Substitutions in an antibody Fv designed against a fungal AP complex protein

The target was an AP complex mu/sigma subunit domain-containing protein from Fungi.

Target sequence: MISAFFIFNQKGEVLISRLYRTDLKRSIADVFRIQVISNSDVRSPIITLGSTSFFHVRVNNVYLMAVTKNNANAALVFEFIYKFMNIARSYFGKVDEESVRNNFVLIYELIDGKQPF

Starting Fv, numbered sequentially along each chain: VH: EVQLQESGPSLVKPSQTLSLTCSVTGDSITNRGWSWIRKFPGNKLEYMGYIFPDGDADYHPSLKSRISITRDTSKNQYYLQLNSVTTEDTATYYCARWRMDYWGQGTSVTVSS VL: DIVLTQSPATLSVTPGDSVSLSCRASQSVLHDLHWYQQKSHESPRLLIKYASALESGIPSRFSGSGSGTDFTLSINSVETEDFGMYFCQQRDSGLPTFGGGTKLEIK

All structures and binding effects described here were predicted by a model, and none was measured.

The first mutant combined heavy N31I + F52M with light S52H + D92Y and was predicted to bind about as well as the starting design, which remained the current lead. In CDR-L3, light Tyr92 replaced a salt bridge to target Arg26 with a hydrogen bond and packed against target Ser17 and Arg26. Heavy Met52 reached target Met1 as well as Arg21, light His52 settled against target Phe104, and heavy position 31 stayed out of contact. Elsewhere, light Arg91 gained a salt bridge to target Asp112, while light Ser28 lost its backbone hydrogen bond to target Arg26. Gains and losses may have cancelled.

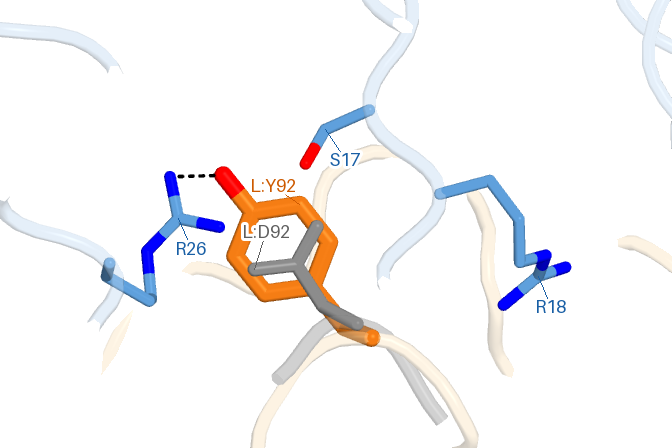
Light D92Y, with the old side chain in gray, the new one in orange, and target Ser17, Arg18 and Arg26 in blue. These views use one predicted model apiece and draw its polar contacts as dashes; only those that persist from model to model count as bonds in the text.

Light L30I + Y50V + D92E + S93N was predicted to destabilize the complex greatly. The mutant could not be placed reliably on the target, so only the old contacts offered clues. Light Tyr50 in CDR-L2 had lain across the target's helical residues Val105, Tyr108 and Glu109 and hydrogen bonded to Asp112. Valine lacks both the reach and the hydroxyl for this role, making it a plausible cause, although the other substitutions could have contributed.

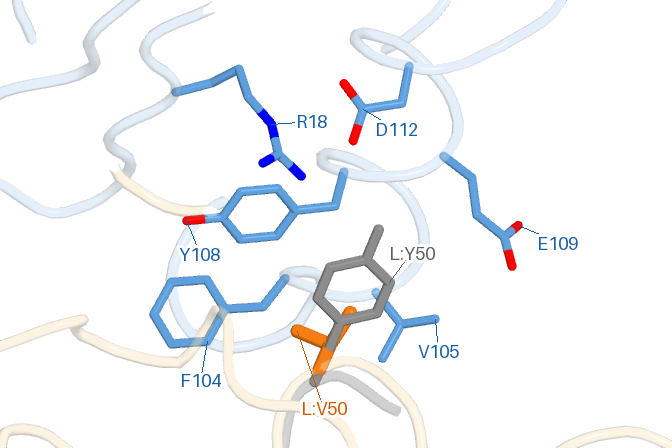
Light Y50V with target Val105, Tyr108, Glu109 and Asp112.

Heavy D56N left predicted binding essentially unchanged and was not kept. The aspartate in CDR-H2 had formed a salt bridge with target Arg21, which the neutral asparagine only grazed. This charge pair apparently added little, as often happens when water competes for both partners.

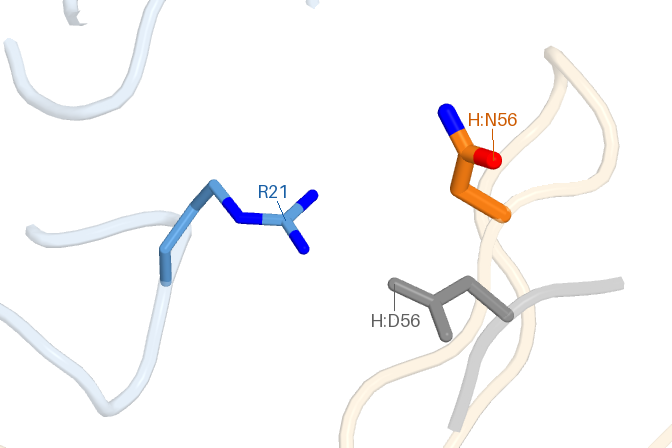
Heavy D56N with target Arg21.

The mutant carrying heavy Y50R + W98F and light S28G + D92E was predicted to bind worse. Heavy Arg50 gained a hydrogen bond to the backbone of target Tyr20, while heavy Phe98 lost the tryptophan's faint contact with target Arg18 and Asp112. Light Gly28 preserved the backbone bond to target Arg26, and light Glu92 kept the salt bridge there while reaching target Ser17. These contacts did not readily explain the decline.

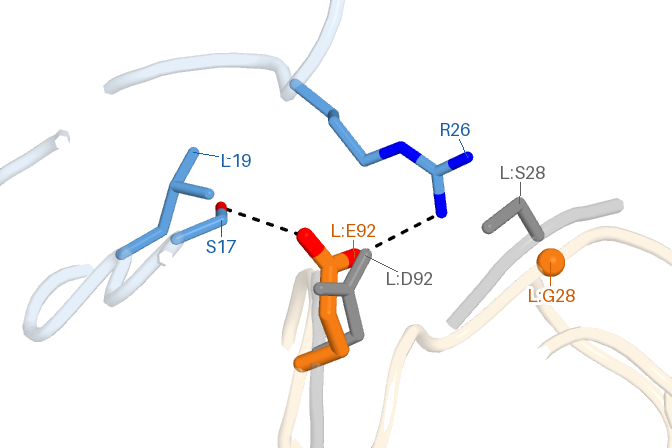
Light S28G + D92E with target Ser17, Leu19 and Arg26.

On its own, light D92E was predicted to boost binding, and this mutant became the current lead. Like aspartate, glutamate formed a salt bridge with target Arg26, but it also packed against and hydrogen bonded to Ser17 in a target strand. The extra methylene probably let it reach the serine without giving up the charge, which tyrosine had sacrificed. The earlier losses in mutants containing D92E therefore seemed to arise from the accompanying substitutions.

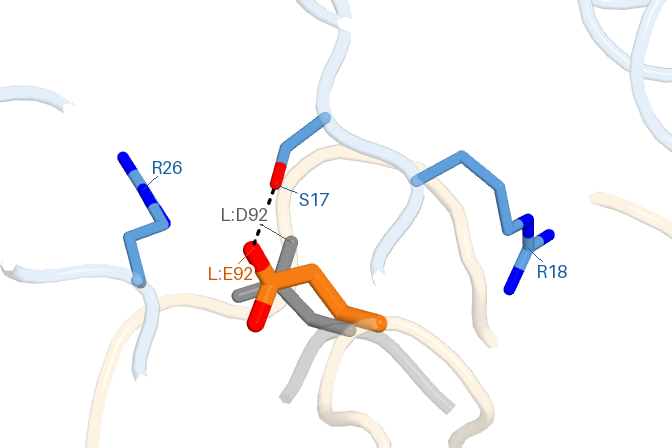
Light D92E with target Ser17, Arg18 and Arg26.

Added to this lead, heavy P53Y was predicted to diminish binding sharply. The proline in CDR-H2 had made no lasting contact, whereas the tyrosine lay against target Gln115 and Pro116 and hydrogen bonded to the Gln115 backbone. The added contacts did not account for the loss. One possibility was that the large ring strained the surrounding loops in this sequence background.

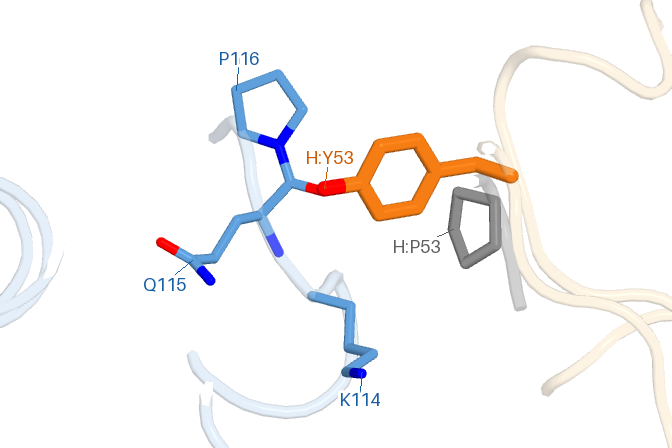
Heavy P53Y with target Lys114, Gln115 and Pro116.

Light L30V was predicted to destabilize the complex. The leucine in CDR-L1 had rested against target Ile16, Ser17 and Arg26, while valine merely brushed the surface in that area. Valine is also hydrophobic but is one carbon shorter, and it probably could not reach far enough to pack closely.

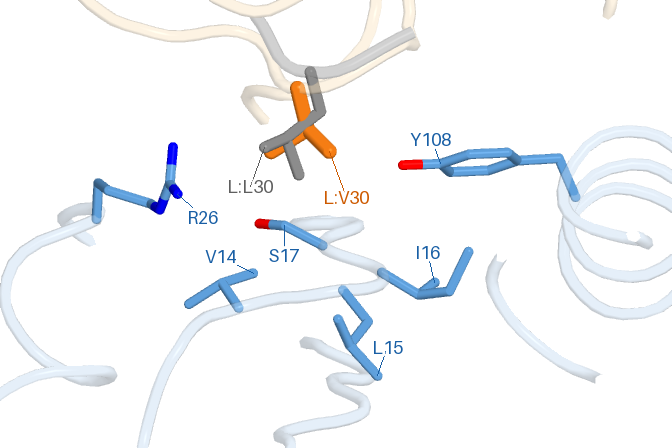
Light L30V with target Ile16, Ser17, Arg26 and their neighbors.

With light G94Y, the Fv was predicted to bind far worse. The glycine in CDR-L3 had only skimmed target Leu19, Arg21 and Thr22, and the tyrosine packed against Leu19, Thr22, Leu24 and Lys25. Again, the contacts alone gave no reason for the loss. The loop may have depended on glycine's small size or backbone freedom.

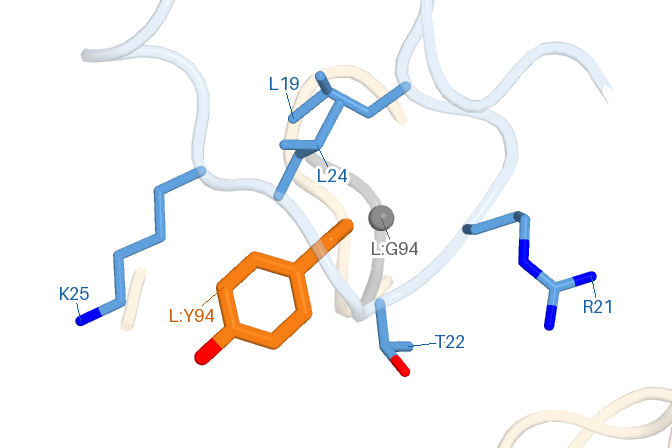
Light G94Y with target Leu19, Thr22, Leu24 and Lys25.

Light L30N was predicted to diminish binding severely, and no dependable model of the complex emerged. Asparagine is close to leucine in size, but its polar amide is costly to bury without hydrogen bond partners. Together with the valine result, this suggested that the patch around target Ile16 and Ser17 needed both length and nonpolar character.

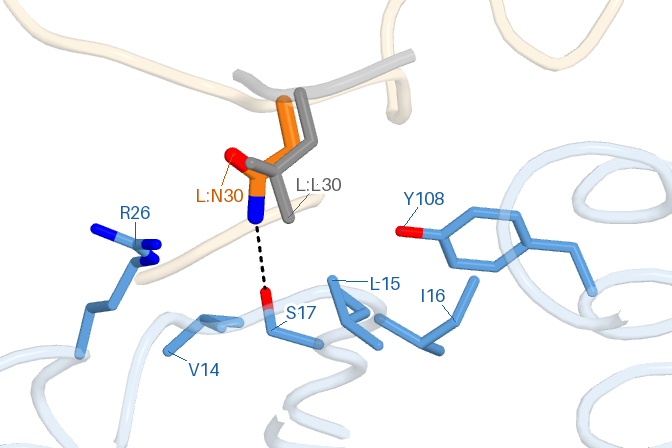
Light L30N with target Val14, Leu15, Ile16 and Ser17.

The light D32Y mutant was predicted to bind much worse than the current lead. The aspartate in CDR-L1 had formed a salt bridge with target Arg18 and lain against Tyr108. Tyrosine kept the Tyr108 contact and hydrogen bonded to target Arg18 and Asp112, but it carried no charge. A compact acid may have mattered here because light Arg91 also lay near target Arg18, concentrating positive charge.

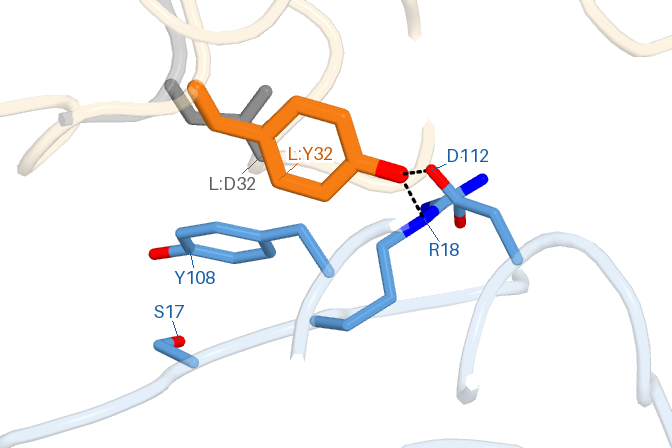
Light D32Y with target Arg18, Tyr108 and Asp112.

Heavy R32G + P53Y together with light S52K + P96Q was predicted to stabilize the complex, and all four substitutions joined light D92E in the current lead. Light Lys52 packed against target Phe104, which serine had scarcely reached, plausibly using its long aliphatic stem. Heavy Gly32, like the arginine before it, only grazed target Lys114, and light position 96 stayed out of contact. The unchanged heavy Trp98 gained packing against target Arg18.

Heavy Tyr53, so unfavorable in the prediction when added alone, now just brushed target Met1 instead of lying against Gln115 and Pro116. Removing the bulky heavy Arg32 may have given the ring room to sit differently, but no single substitution could be credited with the gain.

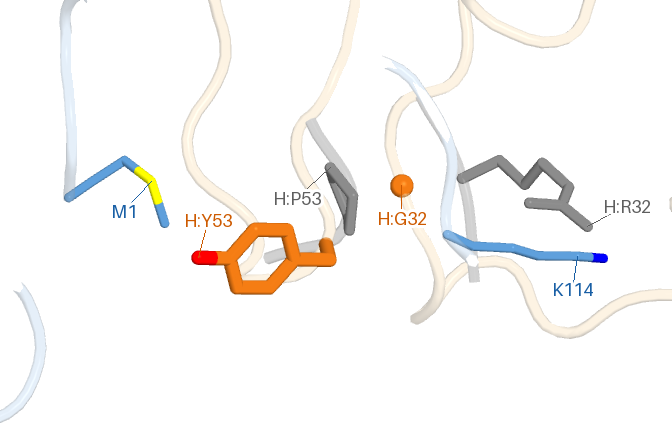
Heavy R32G + P53Y with target Met1 and Lys114.

Combining heavy G32S with light L30V + D32T + L95S was predicted to destabilize the complex strongly. Light Thr32 still touched target Tyr108 but lost the salt bridge to Arg18, and light Val30 again gave up close packing against target Ile16 and Ser17. The new serines made little or no contact. The salt bridge from light Arg91 to target Asp112 also disappeared, and gains elsewhere evidently did not compensate. The result agreed with the single mutants at light positions 30 and 32.

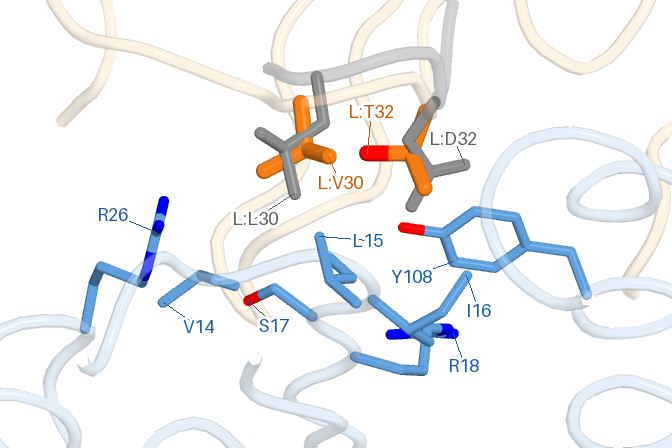
Light L30V + D32T with target Ile16, Ser17, Arg18 and Tyr108.

An Fv with heavy D58E and light S28G + D32G + Y50F was predicted to bind far worse, and its position on the target was uncertain. Light Gly32 removed the carboxylate that had paired with target Arg18, and light Phe50 lacked the hydroxyl that had bonded to target Asp112. Lengthening heavy Asp58 might also have disturbed its hydrogen bonds to the side chain and backbone of target Thr22. These effects could not be separated.

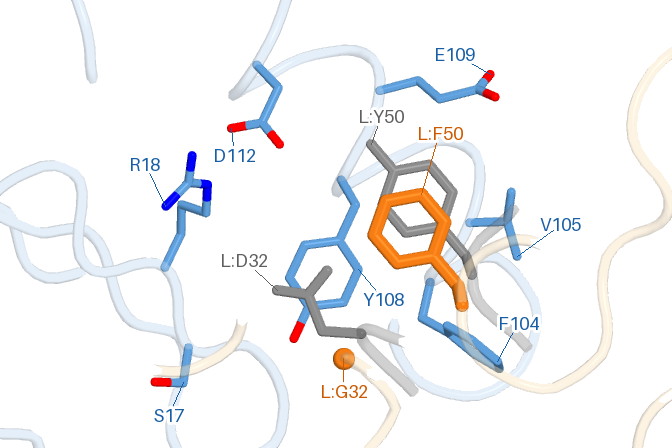
Light D32G + Y50F with target Arg18, Tyr108, Glu109 and Asp112.

Heavy D27R + D56S with light K52I + G94N was predicted to diminish binding. The charge reversal at heavy position 27 abolished a salt bridge to target Lys114, and heavy Ser56 reduced the salt bridge with target Arg21 to a hydrogen bond. Light Ile52 packed against target Phe104 and Val105, while light Asn94 bonded to the backbone of target Thr22 and Leu24. Since heavy D56N had been tolerated, the charge reversal and the loss of glycine were likelier causes, though neither was isolated here.

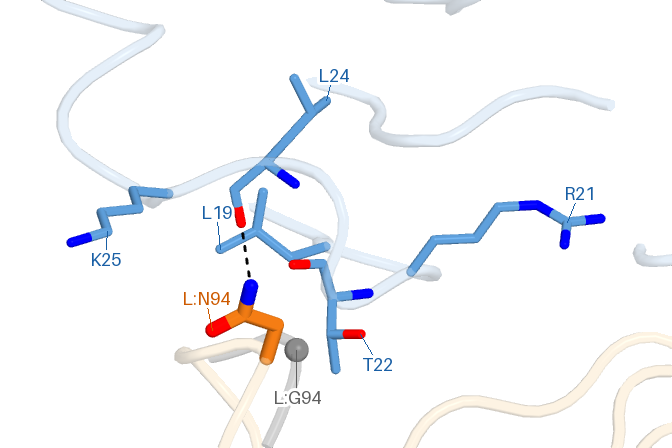
Light G94N with target Leu19, Arg21, Thr22 and Leu24.

Heavy W98Y was predicted to have little effect on binding, so the current lead stood. The tryptophan in CDR-H3 had packed against target Arg18 and Asp112, and the smaller tyrosine kept only the latter. Light Leu30 and Asp32 lost some packing, while heavy Gly32 gained a backbone hydrogen bond to target Gln115, suggesting a rearrangement with little net cost.

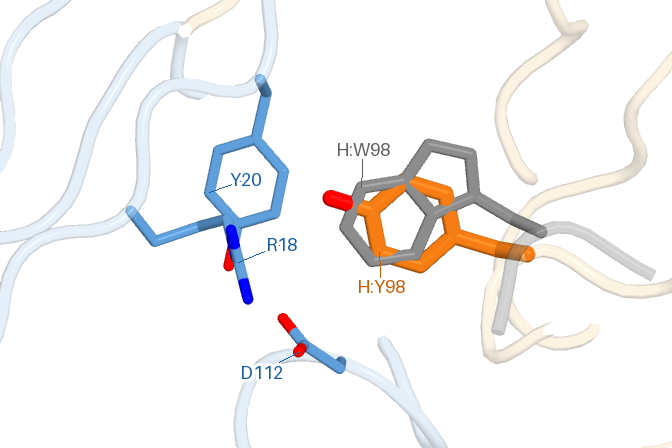
Heavy W98Y with target Arg18, Tyr20 and Asp112.

The best design thus carried heavy R32G + P53Y and light S52K + D92E + P96Q. Its interface was modelled with confidence, and it was predicted to bind far better than the starting Fv.

Final Fv: VH: EVQLQESGPSLVKPSQTLSLTCSVTGDSITNGGWSWIRKFPGNKLEYMGYIFYDGDADYHPSLKSRISITRDTSKNQYYLQLNSVTTEDTATYYCARWRMDYWGQGTSVTVSS VL: DIVLTQSPATLSVTPGDSVSLSCRASQSVLHDLHWYQQKSHESPRLLIKYAKALESGIPSRFSGSGSGTDFTLSINSVETEDFGMYFCQQRESGLQTFGGGTKLEIK

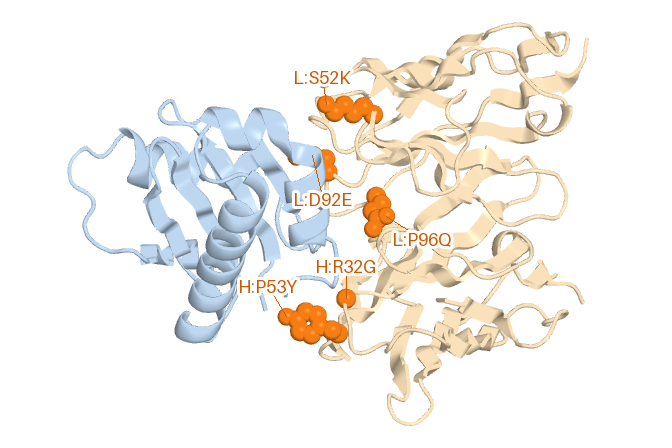
The final complex, with the target in pale blue, the Fv in pale orange, and side chains that differ from the start as orange spheres.

Overall, the predictions favored acidic light chain residues facing the target's arginines: Asp32 against target Arg18, and Glu92, long enough to engage both target Arg26 and Ser17. They favored a nonpolar leucine at light position 30 against the target strand. With less certainty, since these positions changed only in combinations, they supported light Tyr50 on the target helix, light Lys52 against target Phe104, heavy Asp58 at target Thr22 and heavy Asp27 at target Lys114. Heavy position 56 tolerated a neutral amide, and heavy position 98 accepted tryptophan or tyrosine.

The predictions disfavored a shorter or polar side chain at light position 30, loss of the acid at light position 32, and replacement of light Gly94, even when this added contacts. Heavy Tyr53 was favored only in company with heavy Gly32, light Lys52 and light Gln96.